# Tuning a minibinder against a ketosteroid isomerase-like protein

The target was a ketosteroid isomerase-like protein from Enterovirga, possibly a single domain of it. The site combined an exposed strand edge with a neighboring helix bearing both acidic and basic side chains.

Target sequence: MVTKSEVEALLRAAYAARQRGDLDEVMGFFGEGAHFSVSGSAAASPVPTVASGSAAICEVLRRLVSAFEFKEATIVSLVVDGAEAAVHWHVHVRSLATGEEAETDILDMLRIEDGRIVSLRQFADTALINRLLGR

Starting minibinder, 80 residues: RTRYRMTARRVLDQDGNPLVLAALVSEDGKNTIDLPFPPEIPLDDDVIKELAREILDHPLVDIIPDGIDDSPPVTYRPFQ

This is the structural model for those sequences.
Amino acid sequence: MVTKSEVEALLRAAYAARQRGDLDEVMGFFGEGAHFSVSGSAAASPVPTVASGSAAICEVLRRLVSAFEFKEATIVSLVVDGAEAAVHWHVHVRSLATGEEAETDILDMLRIEDGRIVSLRQFADTALINRLLGR
Amino acid sequence: RTRYRMTARRVLDQDGNPLVLAALVSEDGKNTIDLPFPPEIPLDDDVIKELAREILDHPLVDIIPDGIDDSPPVTYRPFQ
């Protein structure tokens, strides 16, 4: 069992690693059988909507890191309730495909078990994502 | 080097909208990736494999088509 303070510290470390694009460090925060998804219209999403298992998550995150640079990122709000957490962060993002930039907000809903992320559902502005990719 | 077997079928999202789903499963069954596509694409192994390869864009990932499921669409529920 982990405390709220321990979950907060874990998440702040994970999001710092994500901002740097340090994929190896980010993957250290995930449980082996974890789930990751980006929510949105299936017809509009350019990224896999669901991945399960550490290797699959790594492949999806590698694509995201190679497609988008986070020039700045700030956690606006971090809420922990038992094994559940929500992270609202504000990012300055650049598309590596088009060079387009924007600031946007992302909400992540997470479940933490045994000090590891076992589920992460990400909600982002898919219309903006499509524009940044030139679509 | 990671090998995924790909099965493709038509499904409905939770709003009832049709889509084509490519379900990729690693050989040991421990890793899965679900890739949704617009309903207009053909339910065809070669077409869907090429689209999946473009999305993943990883030289060490192999995608092996393992069949088309022609069954009537069911609602897709990714991890409930």

All the structures and binding outcomes here came from computation, and none was measured.

At the start, the binder's third strand paired with the target, its T32 and D34 making backbone hydrogen bonds to target S52, T49 and V50. Binder I33 and L35 rested against target P48, while the end of the binder's helix and the following loop faced target E59, R62 and R63.

Each step modified the parent, meaning the best design up to that point. Swaps always refer to binder positions, and they were carried forward only where stated.

## Step 1: Positions 7 and 56

In the variant with T to V at position 7 and L to E at position 56, predicted binding was far weaker than in the parent. Binder T7, in the first strand, had made no lasting target contact, while the backbone of helix residue L56 had hydrogen-bonded to target R62. The variant could not be placed reliably on the target, so there were no new contacts to interpret and neither swap could be singled out.

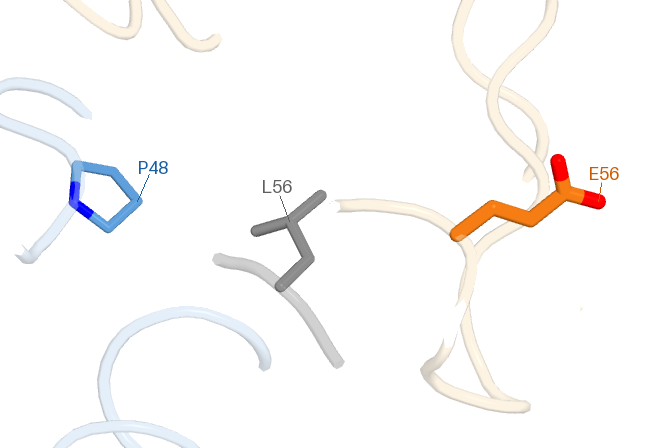
L to E at position 56 near target P48, with the variant laid onto the parent's pose, the old side chain gray, the new one orange and the target blue. Throughout, dashed lines are the polar contacts of just the one model drawn; the discussion ignores those that don't recur across predictions.

## Step 2: Positions 32 and 76

Swapping T to V at position 32 and Y to G at position 76 seemed to hurt predicted binding. Binder T32 had paired with the backbone of target S52, and loop residue Y76 had grazed target T49 and V50. No trustworthy pose emerged afterward. Valine can make the same backbone bonds, so the cause may have been the missing hydroxyl, a floppier glycine-containing loop, or both.

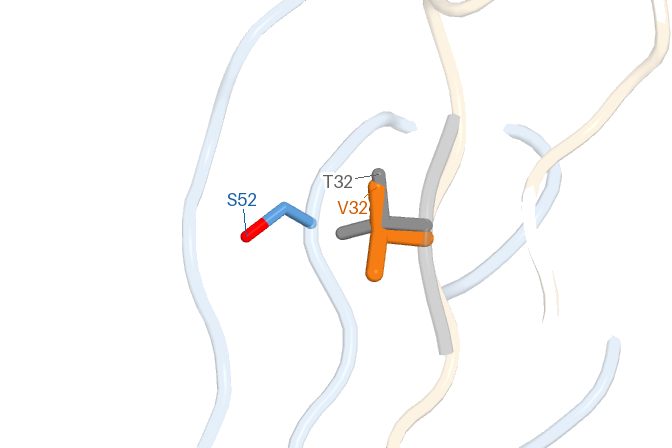
T to V at position 32, beside target S52.

## Step 3: Positions 2 and 33

After T to D at position 2 and I to V at position 33, modelled binding deteriorated. Binder T2, in the first strand, had brushed target E59, and aspartate put a second negative charge there. Binder V33 still met target P48 and A56, with one carbon fewer. Repulsion and looser packing were both plausible costs, and this step did not separate them.

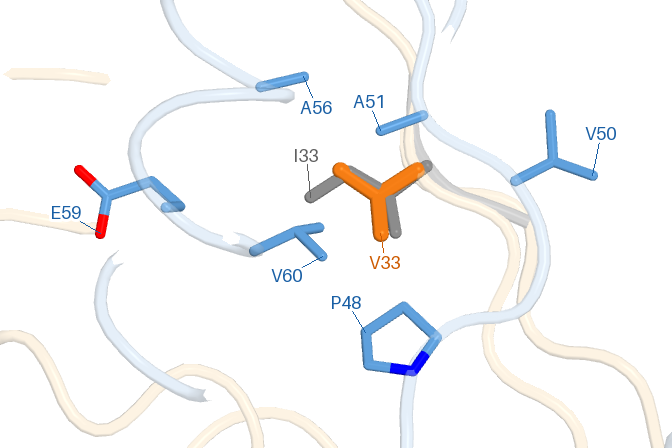
I to V at position 33, among target P48, V50, A51, A56, E59 and V60.

## Step 4: Position 4

With Y to F at position 4, computed binding appeared diminished. This first-strand tyrosine had lightly touched target A55, A56 and E59, whereas phenylalanine made no persistent contact. Only the hydroxyl was removed, which suggested that the ring's polar tip was useful for reaching the target helix.

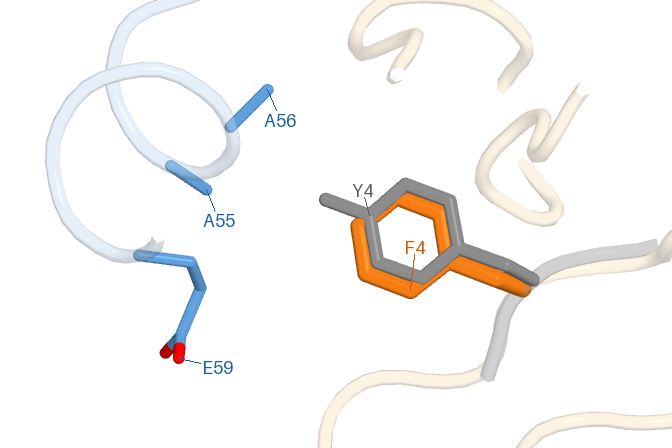
Y to F at position 4, with target A55, A56 and E59.

## Step 5: Positions 4 and 61

The variant combining Y to F at position 4 with V to I at position 61 was predicted to bind more weakly than the parent. Binder F4 again lost touch with the target helix. In the binder's fourth strand, I61 lay against target E59 just as valine had, so the extra carbon found no new partner and did not rescue the design.

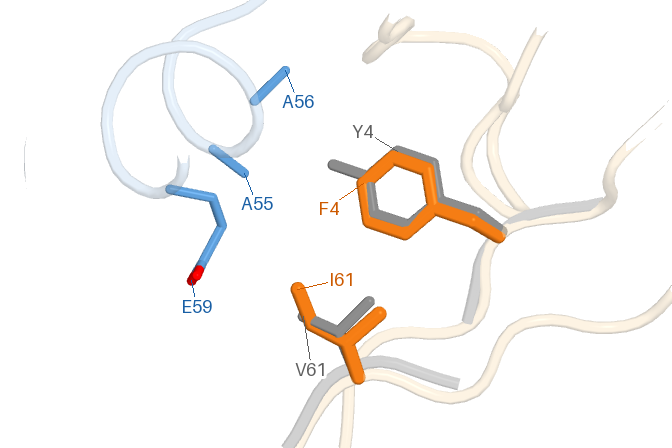
V to I at position 61 and Y to F at position 4, with target A55, A56 and E59.

## Step 6: Position 58

The H to D swap at position 58 seemed to help predicted binding. The loop histidine had leaned on target E59 and R62. Aspartate stayed against E59 and formed a salt bridge with R62, and binder I33 also gained contact with E59. Placing an acid beside a glutamate normally costs something, but the attraction to arginine apparently outweighed it. This variant became the parent.

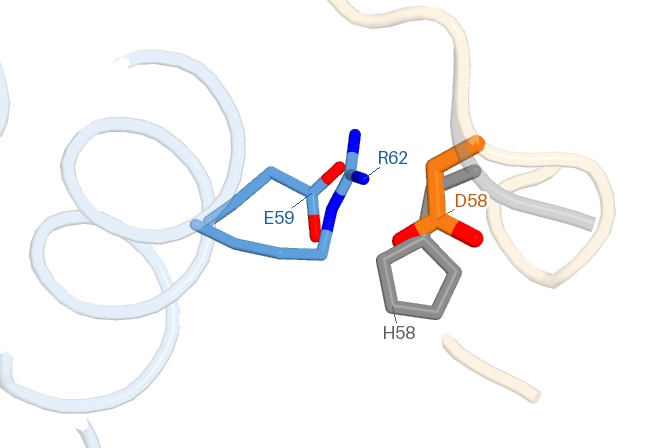
H to D at position 58, with target E59 and R62.

## Step 7: Positions 61 and 76

Following V to I at position 61 and Y to Q at position 76, computed binding deteriorated. Binder I61 sat more fully against target E59, and binder D57 settled against target R63. However, Q76 lost the tyrosine's light touch on target V50, and nearby binder P78 and F79 came away from target V50 and S37, respectively. Loosening the binder's tail may have cost more than the new packing returned.

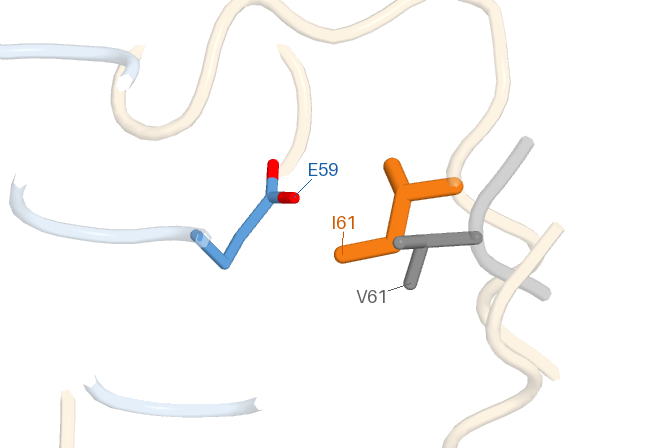
V to I at position 61, beside target E59.

## Step 8: Position 54

In the presence of E to I at position 54, predicted binding appeared greatly diminished. The helix glutamate had only skimmed target R63, and isoleucine made no regular contact. Because charges attract at a distance, the acid may have contributed more than its slight contact implied. An effect on the binder's own helix was also possible.

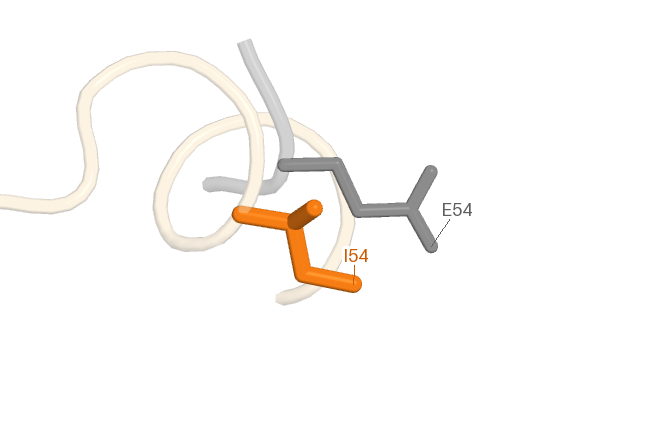
E to I at position 54, with no target residue close enough to draw.

## Step 9: Positions 37 and 55

In the variant with F to N at position 37 and I to L at position 55, modelled binding was far weaker than in the parent. Binder F37, in the third strand, had had no stable target contact. Binder I55, in the helix, had touched target P48 and hydrogen-bonded through its backbone to target R63. The variant had no dependable pose. Losing an aromatic ring or reshaping the helix side chain could each have disturbed the binder's packing.

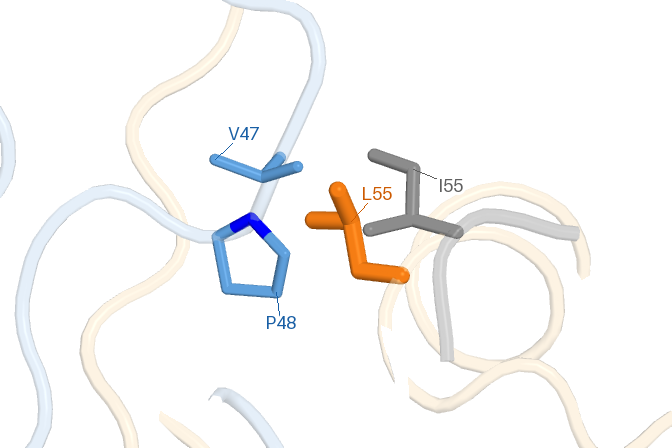
I to L at position 55 near target V47 and P48, with the variant laid onto the parent's pose.

## Step 10: Positions 32 and 59

Swapping T to S at position 32 and P to F at position 59 seemed to help in the prediction. Binder S32 kept the backbone pairing with target S52. The loop proline had made no lasting contact, but phenylalanine nestled among target P48, E59, V60 and R63. Proline, valine and the carbon stems of charged side chains offer a good surface for an aromatic ring.

Binder D58 also gained a salt bridge with target R63 and escaped the nearby charge of target E59, which now hydrogen-bonded to the backbone of binder L60. In exchange, binder I33 left target E59 and binder I55 left target P48. The contacts pointed to phenylalanine as the likelier contributor, although neither swap was made alone. Both went into the new parent.

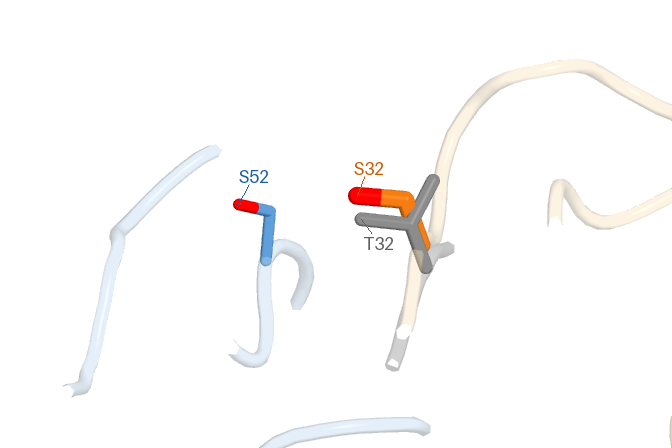
T to S at position 32, beside target S52.

## Step 11: Position 59

After F to L at position 59, predicted binding deteriorated sharply. Leucine held none of the ring's contacts with target P48, E59, V60 and R63. The bridge from binder D58 to target R63 and the bond from binder L60 to target E59 also disappeared, though binder V61 gained contact with E59. Hydrophobicity alone seemed insufficient, and the ring's reach and flat shape probably helped seat the whole loop.

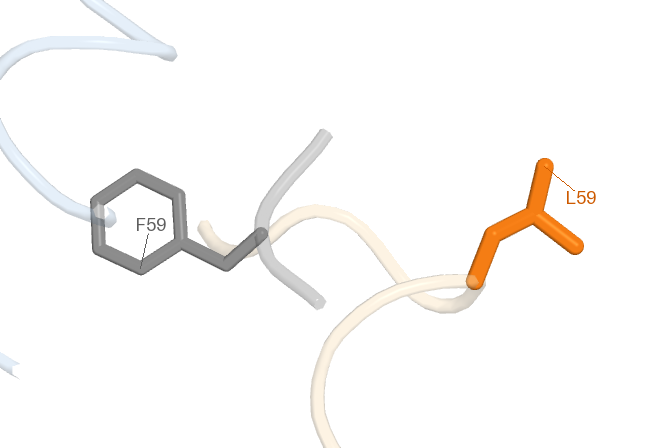
F to L at position 59, with the parent laid onto the new pose and no target residue close enough to draw.

## Step 12: Position 47

With V to R at position 47, modelled binding appeared diminished. Neither side chain at this binder helix position engaged the target consistently, so the contacts left the loss unexplained.

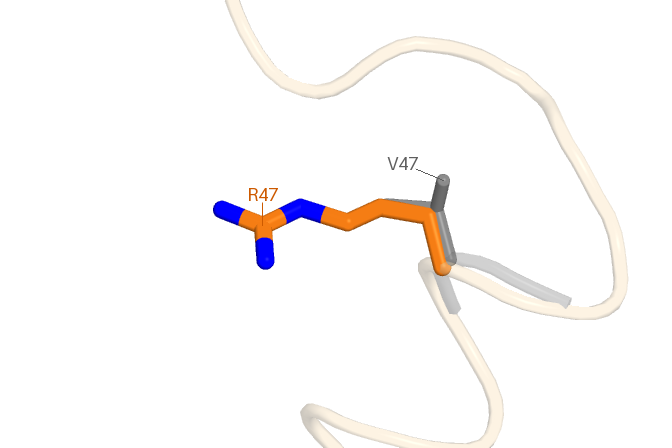
V to R at position 47, with the parent laid onto the new pose and no target residue in drawing range.

## Step 13: Positions 33 and 56

The variant with I to T at position 33 and L to F at position 56 was expected to bind more weakly than the parent. Binder T33 traded isoleucine's packing against target P48 and A56 for contact with A51 and a hydrogen bond to the V50 backbone. Binder F56 met target E59, whereas leucine had grazed P48 and R63.

Binder D13 picked up target S41, A42 and A43, but binder P36 lost target A42, binder F59 lost target P48, and binder D58 lost its bridge to target R63. The new interactions apparently failed to repay those losses, and either swap could have been responsible.

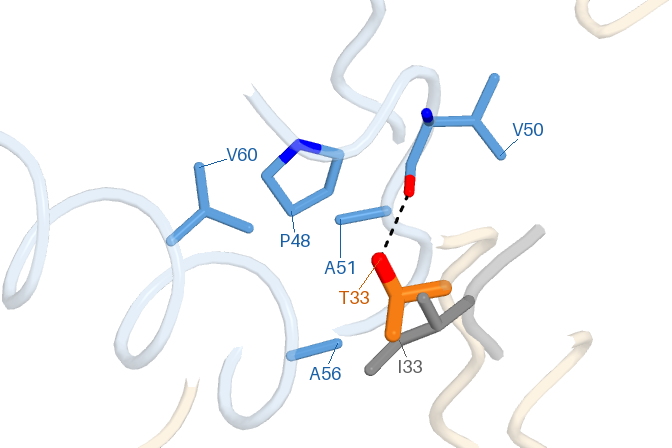
I to T at position 33, among target P48, V50, A51, A56 and V60.

## Step 14: Positions 34 and 59

Swapping D to N at position 34 and F to W at position 59 seemed to hurt predicted binding badly. Binder N34 preserved the strand pairing but stopped packing against target V50. Binder W59 kept target P48, E59 and V60 while losing R63.

Although binder Y76 gained a hydrogen bond to target T49, binder I33 and P78 left target A56 and V50, respectively, and binder L60 lost its bond to target E59. Tryptophan may have been too bulky, but removing the charge at position 34 could also have mattered.

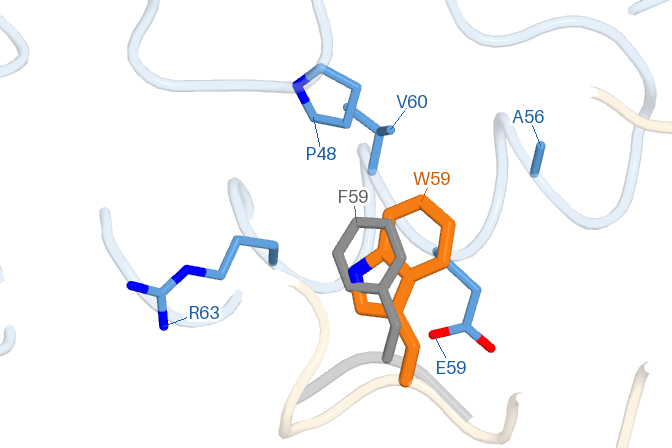
F to W at position 59, among target P48, A56, E59, V60 and R63.

## Step 15: Position 49

After K to S at position 49, computed binding remained comparable. Neither residue at this helix position held a target contact, which fit the neutral result. Binder Y76 gained packing against target T49 without evident benefit, and the parent was retained.

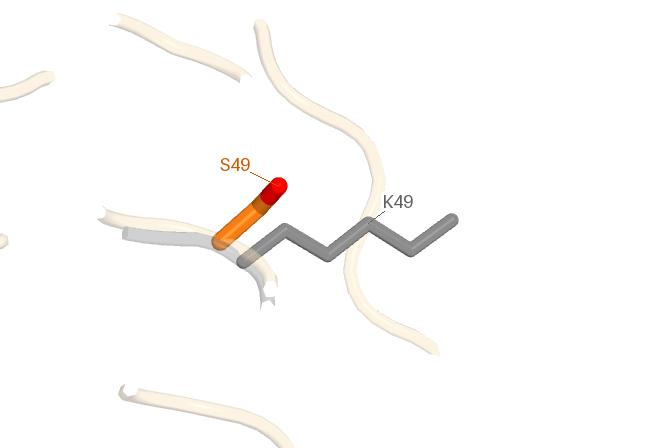
K to S at position 49, with no target residue near enough to show.

## Step 16: Position 37

In the presence of F to Y at position 37, predicted binding appeared greatly diminished. Neither ring made sustained target contact, yet binder D58 lost its bridge to target R63 and binder F59 left target P48, while binder V61 met target E59. The added hydroxyl may have upset internal packing that positioned the binding loop.

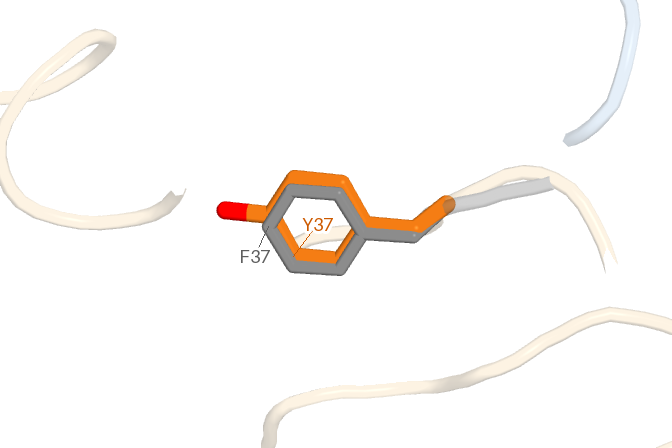
F to Y at position 37, with the parent laid onto the new pose and no target residue close enough to draw.

## Step 17: Position 7

With T to V at position 7 alone, modelled binding was far weaker than in the parent. Neither side chain had a regular partner on the target. Binder N31 and V61 gained contact with target A56 and E59, respectively, but binder F59 lost target P48 and E59, and binder D58 lost its bridge to target R63.

Valine resembles threonine in shape, so the hydroxyl may have served a structural role. This swap could also have contributed in step 1, although the parent differed.

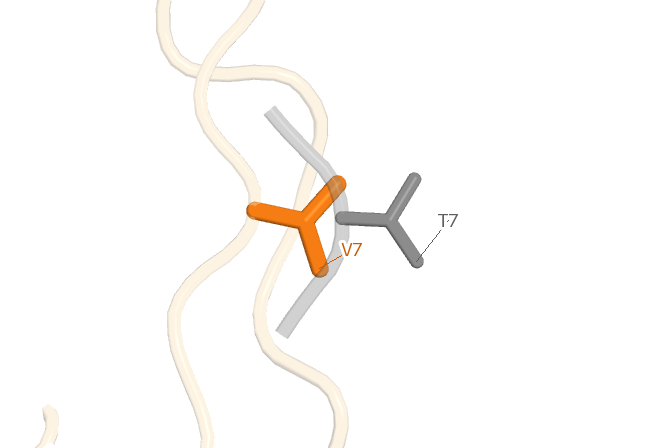
T to V at position 7, with no target residue in drawing range.

## Step 18: Position 31

The N to T swap at position 31 seemed to hurt predicted binding severely. Binder N31, in the third strand, had lain against target G53 and A55 and hydrogen-bonded to the backbone of target S54, A55 and A56. With threonine, no reliable complex was found. Asparagine is well suited to capping the exposed backbone at the start of a helix, and the shorter, branched threonine probably could not match that geometry.

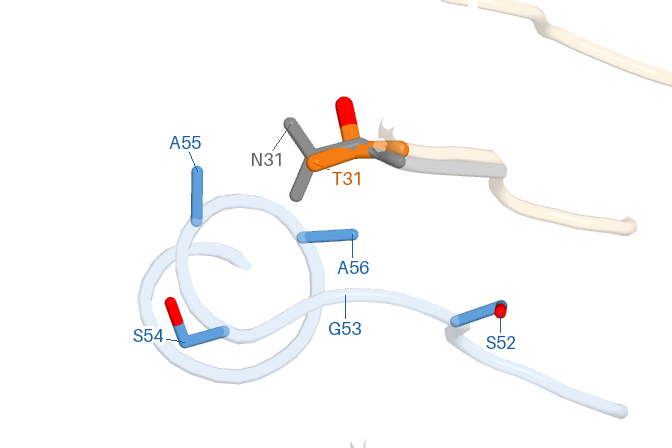
N to T at position 31, with target S52, G53, S54, A55 and A56.

## The final design and what this target wanted

The best design came from step 10 and carried T to S at position 32, H to D at position 58 and P to F at position 59. It was predicted to bind far better than the start, with a confidently modelled interface.

Final sequence: RTRYRMTARRVLDQDGNPLVLAALVSEDGKNSIDLPFPPEIPLDDDVIKELAREILDDFLVDIIPDGIDDSPPVTYRPFQ

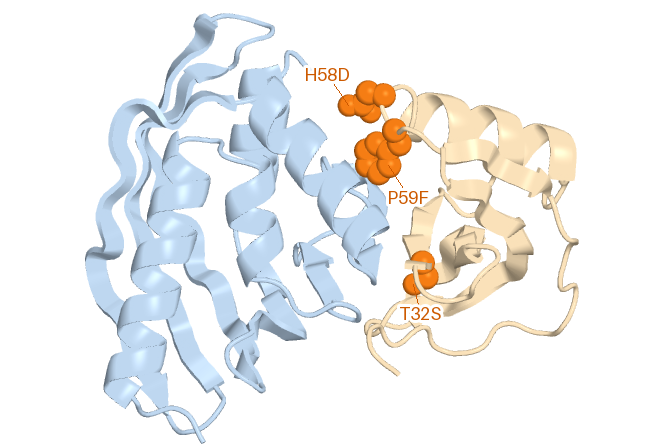
The final complex, with the target pale blue, the binder pale orange and the side chains that differ from the start as orange spheres.

The predictions favored a binder strand paired along target T49, V50 and S52, with asparagine at position 31 capping the target helix. Threonine or serine served at binder position 32, followed by hydrophobic I33, then D34, L35 and P36. Binder L19, P78 and F79 supplied the surrounding packing.

Against the target helix, they favored an acid at binder position 58 within reach of target R62 or R63, and phenylalanine at position 59 on the patch around target P48 and V60. Leucine there fared much worse, as did tryptophan in a double swap.

They argued against removing the hydroxyl from binder Y4 or the acid from E54. Variants that shrank I33 or replaced Y76 also lost ground, though always alongside another swap. Finally, they favored leaving binder T7, F37 and V47 alone, since replacing these residues weakened predicted binding even though none held a steady contact with the target.